The binder covered a mostly helical face of the plasmid stabilization system protein, where hydrophobic and charged side chains lie side by side, along with a neighboring strand and a short loop. All structures and outcomes described here were computed, so each comparison reflects a prediction about the interface and no measurement of affinity.

Target sequence: MKYKAIVRHEAENDLKEAFSWYEDKRKGLGYDFLLQIDAGIRFIERNPKIHPEEYKRTRKHLIKRFPYKIIYLVEQEKIIVLAVIHSRRSSKIIKKRIEIS

Starting minibinder, 91 residues: QEKEISLKELWERMLNYLPAPLEKKRKKEIAAIKTPEDFRKFHKAYFGDEGLEELENLDDMSVEELRELAKEVVKRMRRKKRRIMRRRMLR

A model of the two together, with the target as the first chain:
């Protein structure tokens, strides 16, 4: 394993919002969502370049069971998780997250 | 200094965060329980019909007793899910 995931604060907030939404739909479902995000991030760590580069060199990974995608960058030996958003939303909404630095 | 964290640190922060935003909403839901049927609906959202048979005296319970049971339902789900998170996501 050569790559480690680093998670941006904005992506942490995305997870908090999604968790709350799923818990409103059914008690316990938010935790199931987080388990799929964890599995998705670990898959990305093992397969960082499996998805093509898109907007501003970001890549996207669709998670299982939930209509969400992980938006990430690949750097030397790390994966930068920029966002966790609904699969139908454009990855371009993260423009400010890329340009803040 | 970037606000970037490891996956392990993310899940540790999420475990500490998740009870707080739910507590206000759960207080409201528990306060809305006034009858045994209200409690049955509440319980079903957490565990379905599992365990309801063992509570055959619900019709004789006070509102306070029903609300205390509802608090235990919430605590049981929280403990169950937190244990799963720790086992699978924090190593």
């Amino acid at each position: 394993m050569k790559y480690k995931a680093i998670v941006r604060h904005e992506a942490e907030n995305d997870l908090k919002e999604a968790f709350s939404w799923y818990e409103d739909k059914r008690k316990g479902l938010g935790y199931d969502f987080l388990l799929q995000i964890d599995a998705g991030i670990r898959f990305i760590e093992r397969n960082p370049k499996i998805h093509p580069e898109e907007y501003k060199r970001t890549r996207k990974h669709l998670i299982k069971r939930f209509p969400y995608k992980i938006i990430y960058l690949v750097e030397q030996e790390k994966i930068i998780v920029l966002a966790v958003i609904h699969s139908r939303r454009s990855s371009k909404i993260i423009k400010k997250r890329i340009e803040i630095s | 200094q970037e606000k970037e964290i490891s996956l392990k640190e993310l899940w540790e922060r999420m475990l500490n965060y998740l009870p707080a935003p739910l507590e206000k909403k759960r207080k409201k839901e528990i306060a809305a329980i006034k009858t045994p049927e209200d409690f049955r609906k509440f319980h079903k959202a957490y565990f379905g019909d599992e365990g309801l048979e063992e509570l055959e005296n619900l019709d004789d319970m006070s509102v306070e007793e029903l609300r205390e049971l509802a608090k235990e339902v919430v605590k049981r789900m929280r403990r169950k899910k937190r244990r799963i998170m720790r086992r699978r996501m924090l190593r």

In the starting model, a short binder strand paired with the target's strand around Val7, and binder helix 1 lay against the target's helices. Binder helices 2 and 3 met the target loop at Lys27, while helix 4 ran past target Tyr31 and Leu35. Each variant carried a binder mutation made on the reference, meaning the best design up to that point, initially the starting sequence.

Leu22→Glu, in binder helix 2, was predicted to weaken binding. The leucine had rested against target Phe19 and Glu23, whereas the glutamate only grazed Glu23, and binder Arg26 lost its salt bridge to that residue. Trading a nonpolar contact for a negative charge beside another acid was the likely problem.

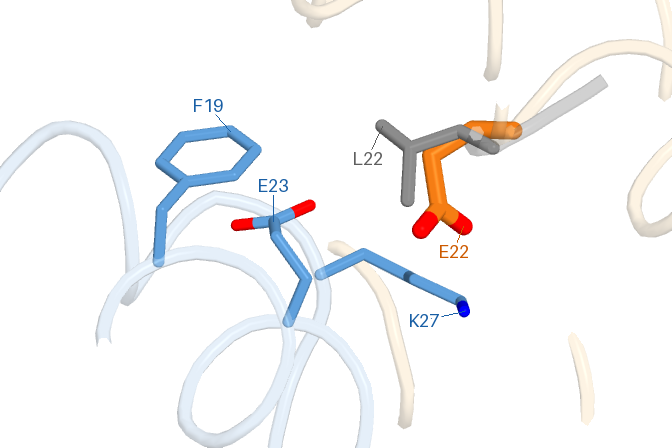
Leu22→Glu near target Phe19, Glu23 and Lys27, with the old side chain in gray, the new one in orange and target residues in blue. Here and below, any dashes link polar atoms that lie close in one sampled model; the text goes by what most predictions agree on, which may be fewer bonds.

Tyr46→Phe in helix 3 left predicted affinity about the same. Either ring lay against target Lys27, suggesting that the tyrosine hydroxyl added little. The reference kept its tyrosine, since a tie did not carry a mutation forward.

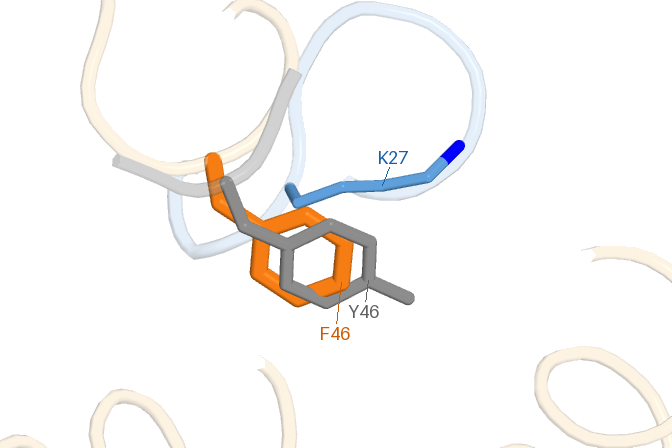
Tyr46→Phe beside target Lys27.

Met89→Phe, near the end of helix 4, was expected to reduce affinity. Methionine had contacted target Leu34, Leu35 and Asp38, with a hydrogen bond from its backbone to target Arg42. Phenylalanine kept only Leu35 and Asp38, and binder Trp11 lost contact with target Leu15. A rigid ring probably could not follow this surface as the flexible methionine did.

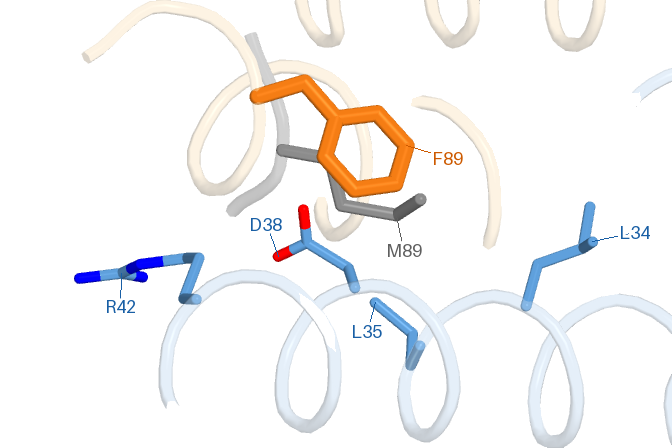
Met89→Phe with target Leu34, Leu35, Asp38 and Arg42.

With Glu29→Tyr in helix 2, the prediction was weaker binding. The glutamate's salt bridge to target Lys27 gave way to simple packing against that lysine. Binder Arg26 also stopped packing against Lys27, and binder Arg88 came away from target Leu35. The ring apparently did not make up for the missing charge pair.

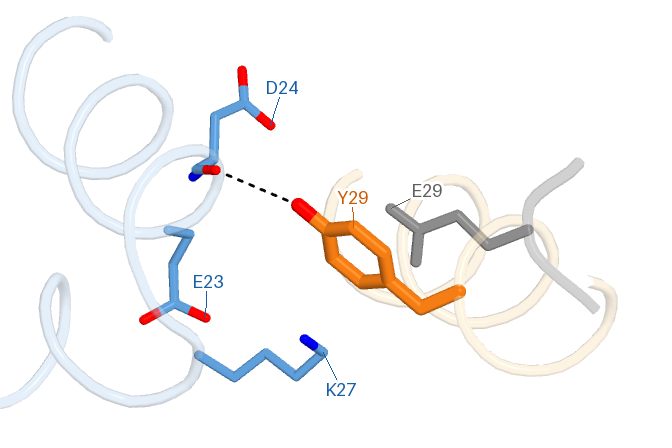
Glu29→Tyr near target Glu23, Asp24 and Lys27.

Arg88→Lys in helix 4 made no appreciable difference to predicted binding. Both side chains leaned on target Leu35, presumably through the hydrocarbon stretch that each has below its charged tip.

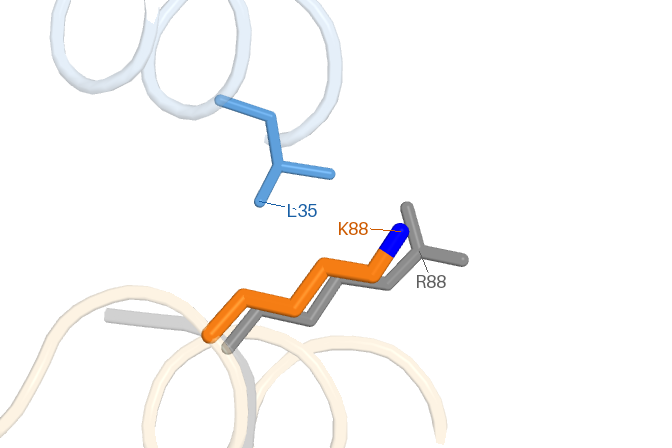
Arg88→Lys next to target Leu35.

Leu7→Asp, in helix 1, was predicted to weaken binding severely. Leucine had sat against target Ile41 and Arg42. The variant could not be placed reliably on the target, so its contacts are unknown. An acid near an arginine might look attractive, but aspartate is short and costly to strip of water, and it probably could not replace the hydrophobic cover over Ile41.

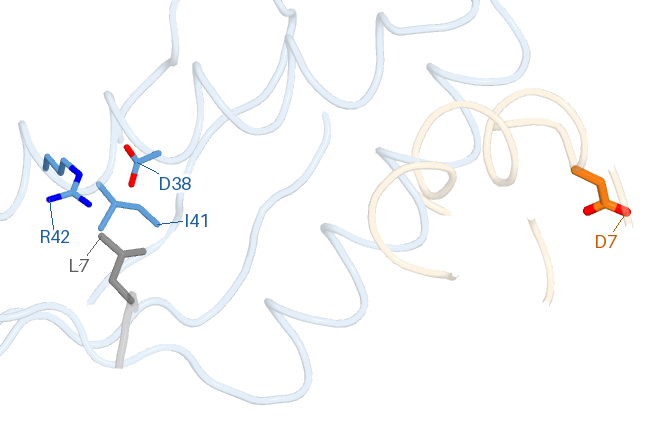
Leu7→Asp, with the variant superimposed on the reference pose, near target Asp38, Ile41 and Arg42.

Expected affinity held steady with Lys3→Thr, in the binder's N-terminal loop. A main-chain hydrogen bond to target His9 disappeared, and threonine merely brushed target Val7, Arg8 and His9. That bond, at the fringe of the strand pairing, seemed dispensable.

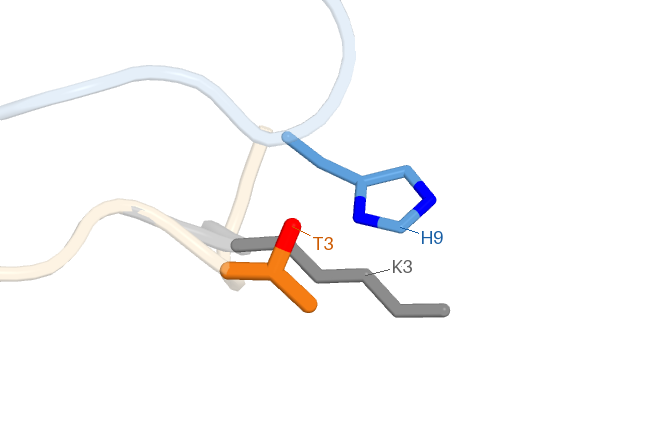
Lys3→Thr beside target His9.

Lys3→Asp reversed the charge at the same position and was predicted to leave binding essentially unchanged. Here the backbone hydrogen bond with target His9 survived. With basic, neutral and acidic residues faring alike, this side chain appeared to matter little.

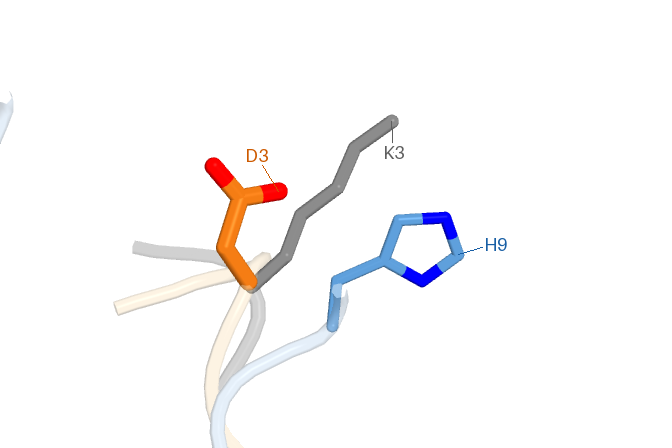
Lys3→Asp beside target His9.

The Leu22→Ala variant was expected to have reduced affinity. Alanine still met target Glu23 but fell short of Phe19. Nearby, binder Pro19 reached target Phe19, binder Lys25 hydrogen-bonded to the backbone of target Asp24, and binder Val74 met target Lys27, while binder Glu29 lost its salt bridge to that lysine. Because alanine suffered without adding a charge, the loss of leucine's nonpolar bulk offered a better common explanation for both position 22 results than repulsion alone.

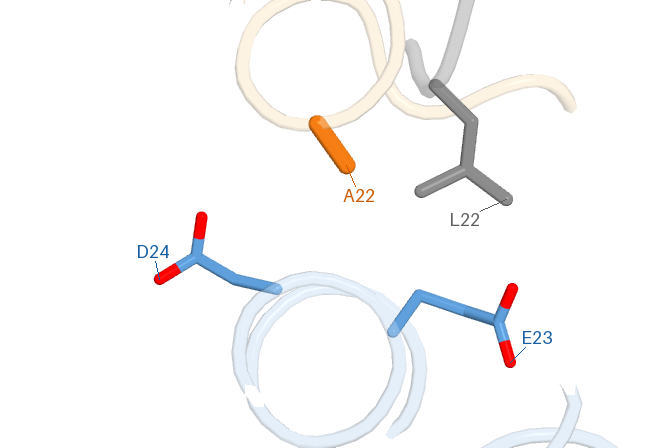
Leu22→Ala near target Glu23 and Asp24, with the reference binder superimposed on the variant's pose.

Tyr46→Trp was predicted to weaken binding. The indole stayed against target Lys27, but binder Arg26 moved away from that lysine and lost its salt bridge to target Glu23. Given that phenylalanine had been tolerated, the larger ring may have disturbed its neighbors.

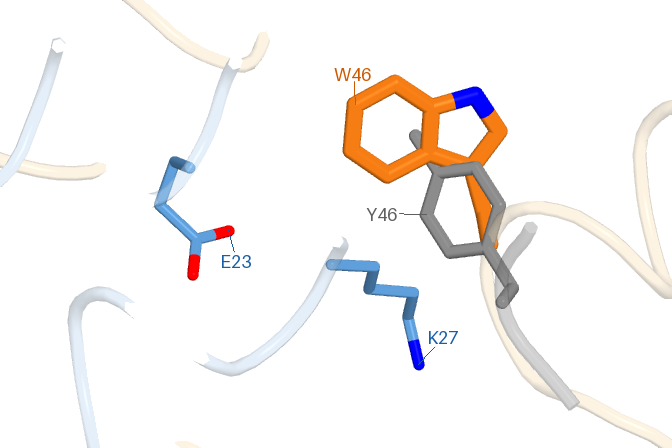
Tyr46→Trp with target Glu23 and Lys27.

For Leu18→Pro, in the loop between binder helices 1 and 2, computed affinity stayed about level. Leucine had touched target Phe19 and Tyr31, while proline made no consistent contact. Binder Met14 and Pro19 took up contact with Phe19, binder Met85 replaced Ile84 against target Leu35, and binder Tyr17 left target Lys16. These gains and losses may have roughly cancelled, and the starting design remained the reference.

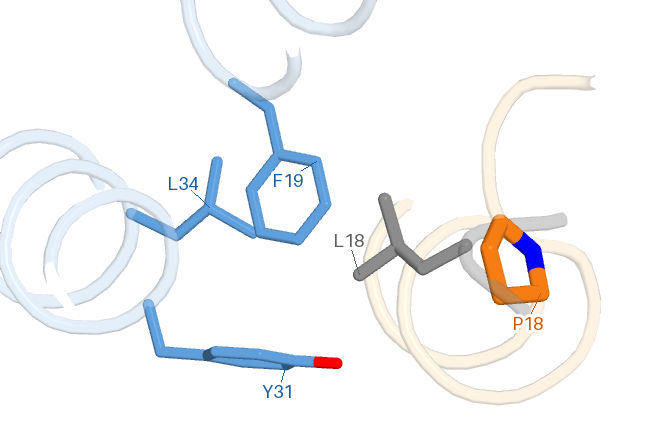
Leu18→Pro near target Phe19, Tyr31 and Leu34.

Leu18→Ile was expected to enhance affinity greatly, and this variant became the reference. Like proline, isoleucine gave up target Phe19 and Tyr31 without finding a lasting contact of its own. Its binder neighbors did find some: Tyr17 and Pro19 both settled against target Phe19, and Pro19 also reached target Ser20.

Isoleucine branches at the beta carbon and restricts the backbone differently from leucine, so it may have favored a loop shape that presented both neighbors well. The proline variant had drawn Pro19 toward the target too, but at the expense of the contact made by Tyr17. The salt bridge from binder Arg26 to target Glu23 also vanished with isoleucine, which cautioned against blaming earlier setbacks on that bridge alone.

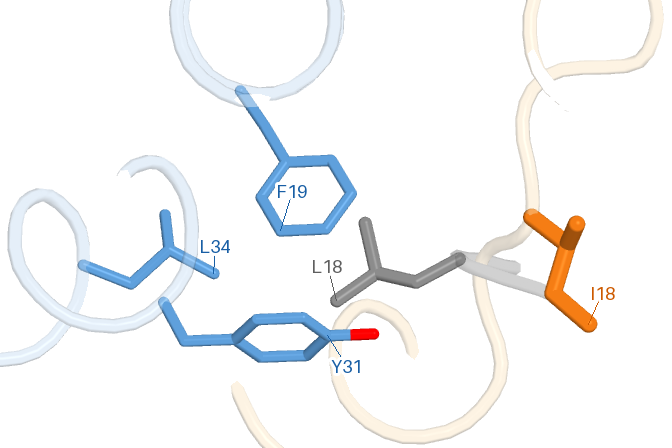
Leu18→Ile near target Phe19, Tyr31 and Leu34.

On the Ile18 reference, Ile5→Val had no clear effect on predicted binding. This strand residue kept its main-chain hydrogen bond with target Val7, as seemed reasonable for a swap between two beta-branched, strand-favoring residues. Elsewhere, binder Met77 lost touch with target Gly28 at no evident cost.

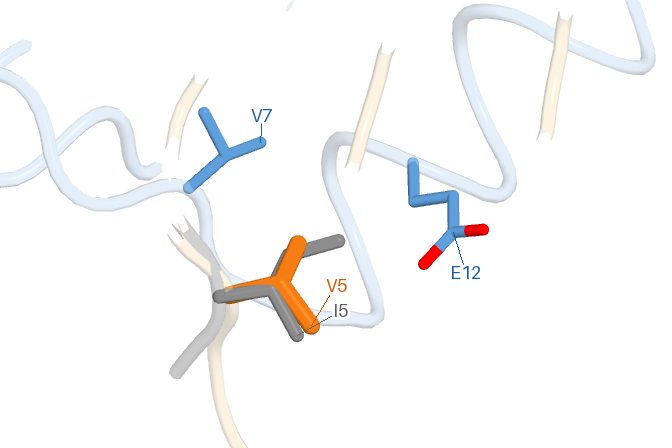
Ile5→Val with target Val7 and Glu12.

Met77→Phe, in helix 4, was predicted to strengthen binding and joined Ile18 in the reference. Methionine had contacted only Gly28 of the target loop, whereas phenylalanine covered Lys27 as well. Glycine leaves the backbone exposed, and a flat ring plausibly suited both that surface and the lysine's hydrocarbon stem. The gain came even though binder Lys81 lost its contact with target Gly28 and its salt bridge to target Asp32, and binder Ile84 left target Leu35.

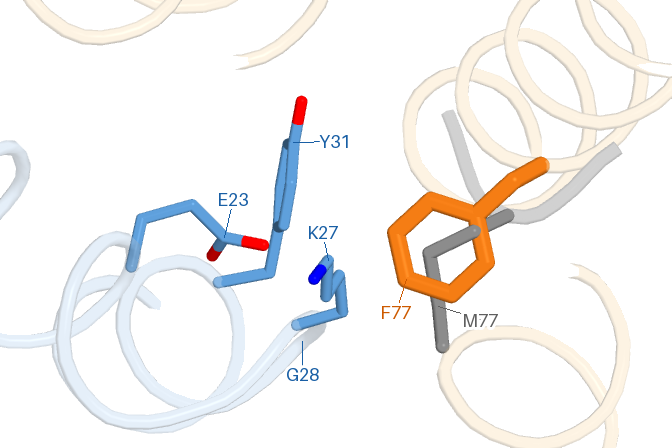
Met77→Phe with target Glu23, Lys27, Gly28 and Tyr31.

Ile5→Val, now made alongside Ile18 and Phe77, was neutral for predicted affinity and was not kept. The backbone bond to target Val7 persisted, although binder Met14 slipped off target Phe19. The strand pairing again seemed indifferent to the missing carbon.

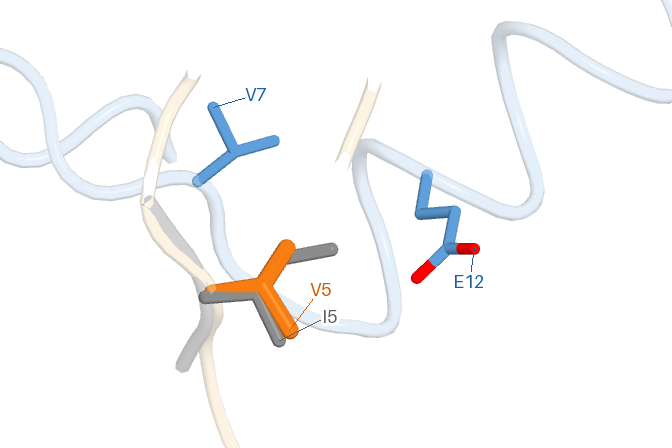
Ile5→Val in the Ile18/Phe77 binder, near target Val7 and Glu12.

Arg88→Ile was expected neither to enhance nor to reduce affinity noticeably. Isoleucine preserved the contact with target Leu35, supporting the idea that this position supplied nonpolar surface and needed no charge. Binder Met14 gained target Leu15, while binder Arg26 withdrew from target Lys27 and lost a hydrogen bond to the backbone of target Glu23. The reference retained Arg88.

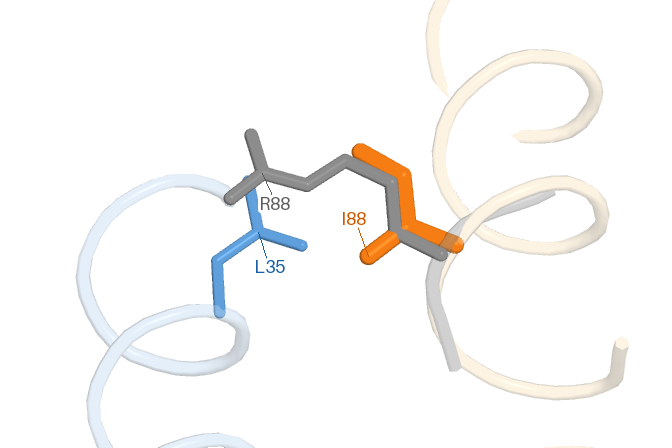
Arg88→Ile next to target Leu35.

When Leu22→Glu was made on the Ile18/Phe77 reference, it was predicted to weaken binding. Here leucine had lain against target Glu23 and Asp24, and glutamate made only glancing contact with target Phe19 and Glu23. Binder Met14, Tyr17 and Pro19 all lost Phe19, although binder Ile18 picked up target Phe19 and Tyr31, and Met14 reached target Leu15. An acid probably fitted this acidic patch poorly and unsettled the adjoining binder loop.

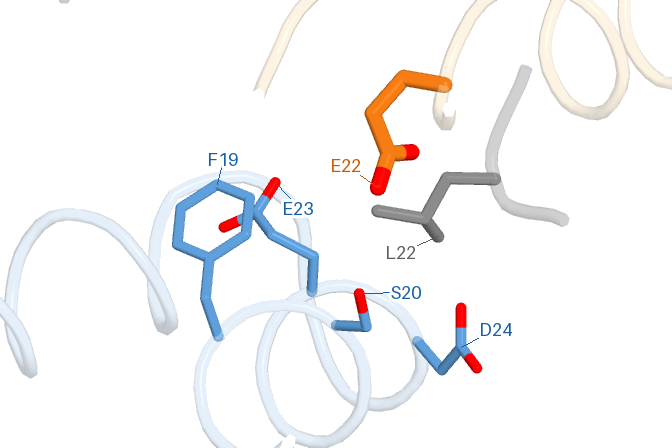
Leu22→Glu in the Ile18/Phe77 binder, near target Phe19, Ser20, Glu23 and Asp24.

The best design overall was Leu18→Ile/Met77→Phe. Its interface was modelled with confidence, and it was predicted to bind far more strongly than the starting design.

Final sequence: QEKEISLKELWERMLNYIPAPLEKKRKKEIAAIKTPEDFRKFHKAYFGDEGLEELENLDDMSVEELRELAKEVVKRFRRKKRRIMRRRMLR

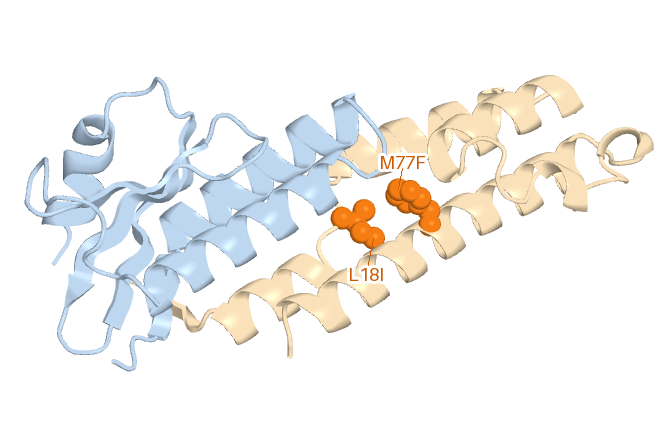
The whole final complex, with the target in pale blue, the binder in pale orange and the side chains from Leu18→Ile/Met77→Phe as orange spheres.

For this target, the predictions favored a binder with a hydrophobic center laid across the helices. Binder Leu7 covered target Ile41 and Arg42, and flexible Met89 fitted target Leu34, Leu35 and Asp38. Binder Leu10, Trp11 and Met14 filled out the patch around target Leu15, Phe19, Leu34 and Ile37, with binder Arg13 pairing with target Glu12 at its rim. Those positions were never mutated, so their importance rested on contacts alone.

Toward the target loop, the favored binder had isoleucine at 18, with Tyr17 and Pro19 against target Phe19, and a sizeable nonpolar residue such as leucine at 22. Target Lys27 was best served by an acid at binder position 29, a single aromatic ring at 46 and phenylalanine at 77. Binder positions 3, 5 and 88 tolerated the substitutions tried. The predictions argued most strongly against aspartate at 7, and also against an acid or a very small residue at 22, tyrosine in place of the salt bridge at 29, tryptophan at 46 and phenylalanine at 89.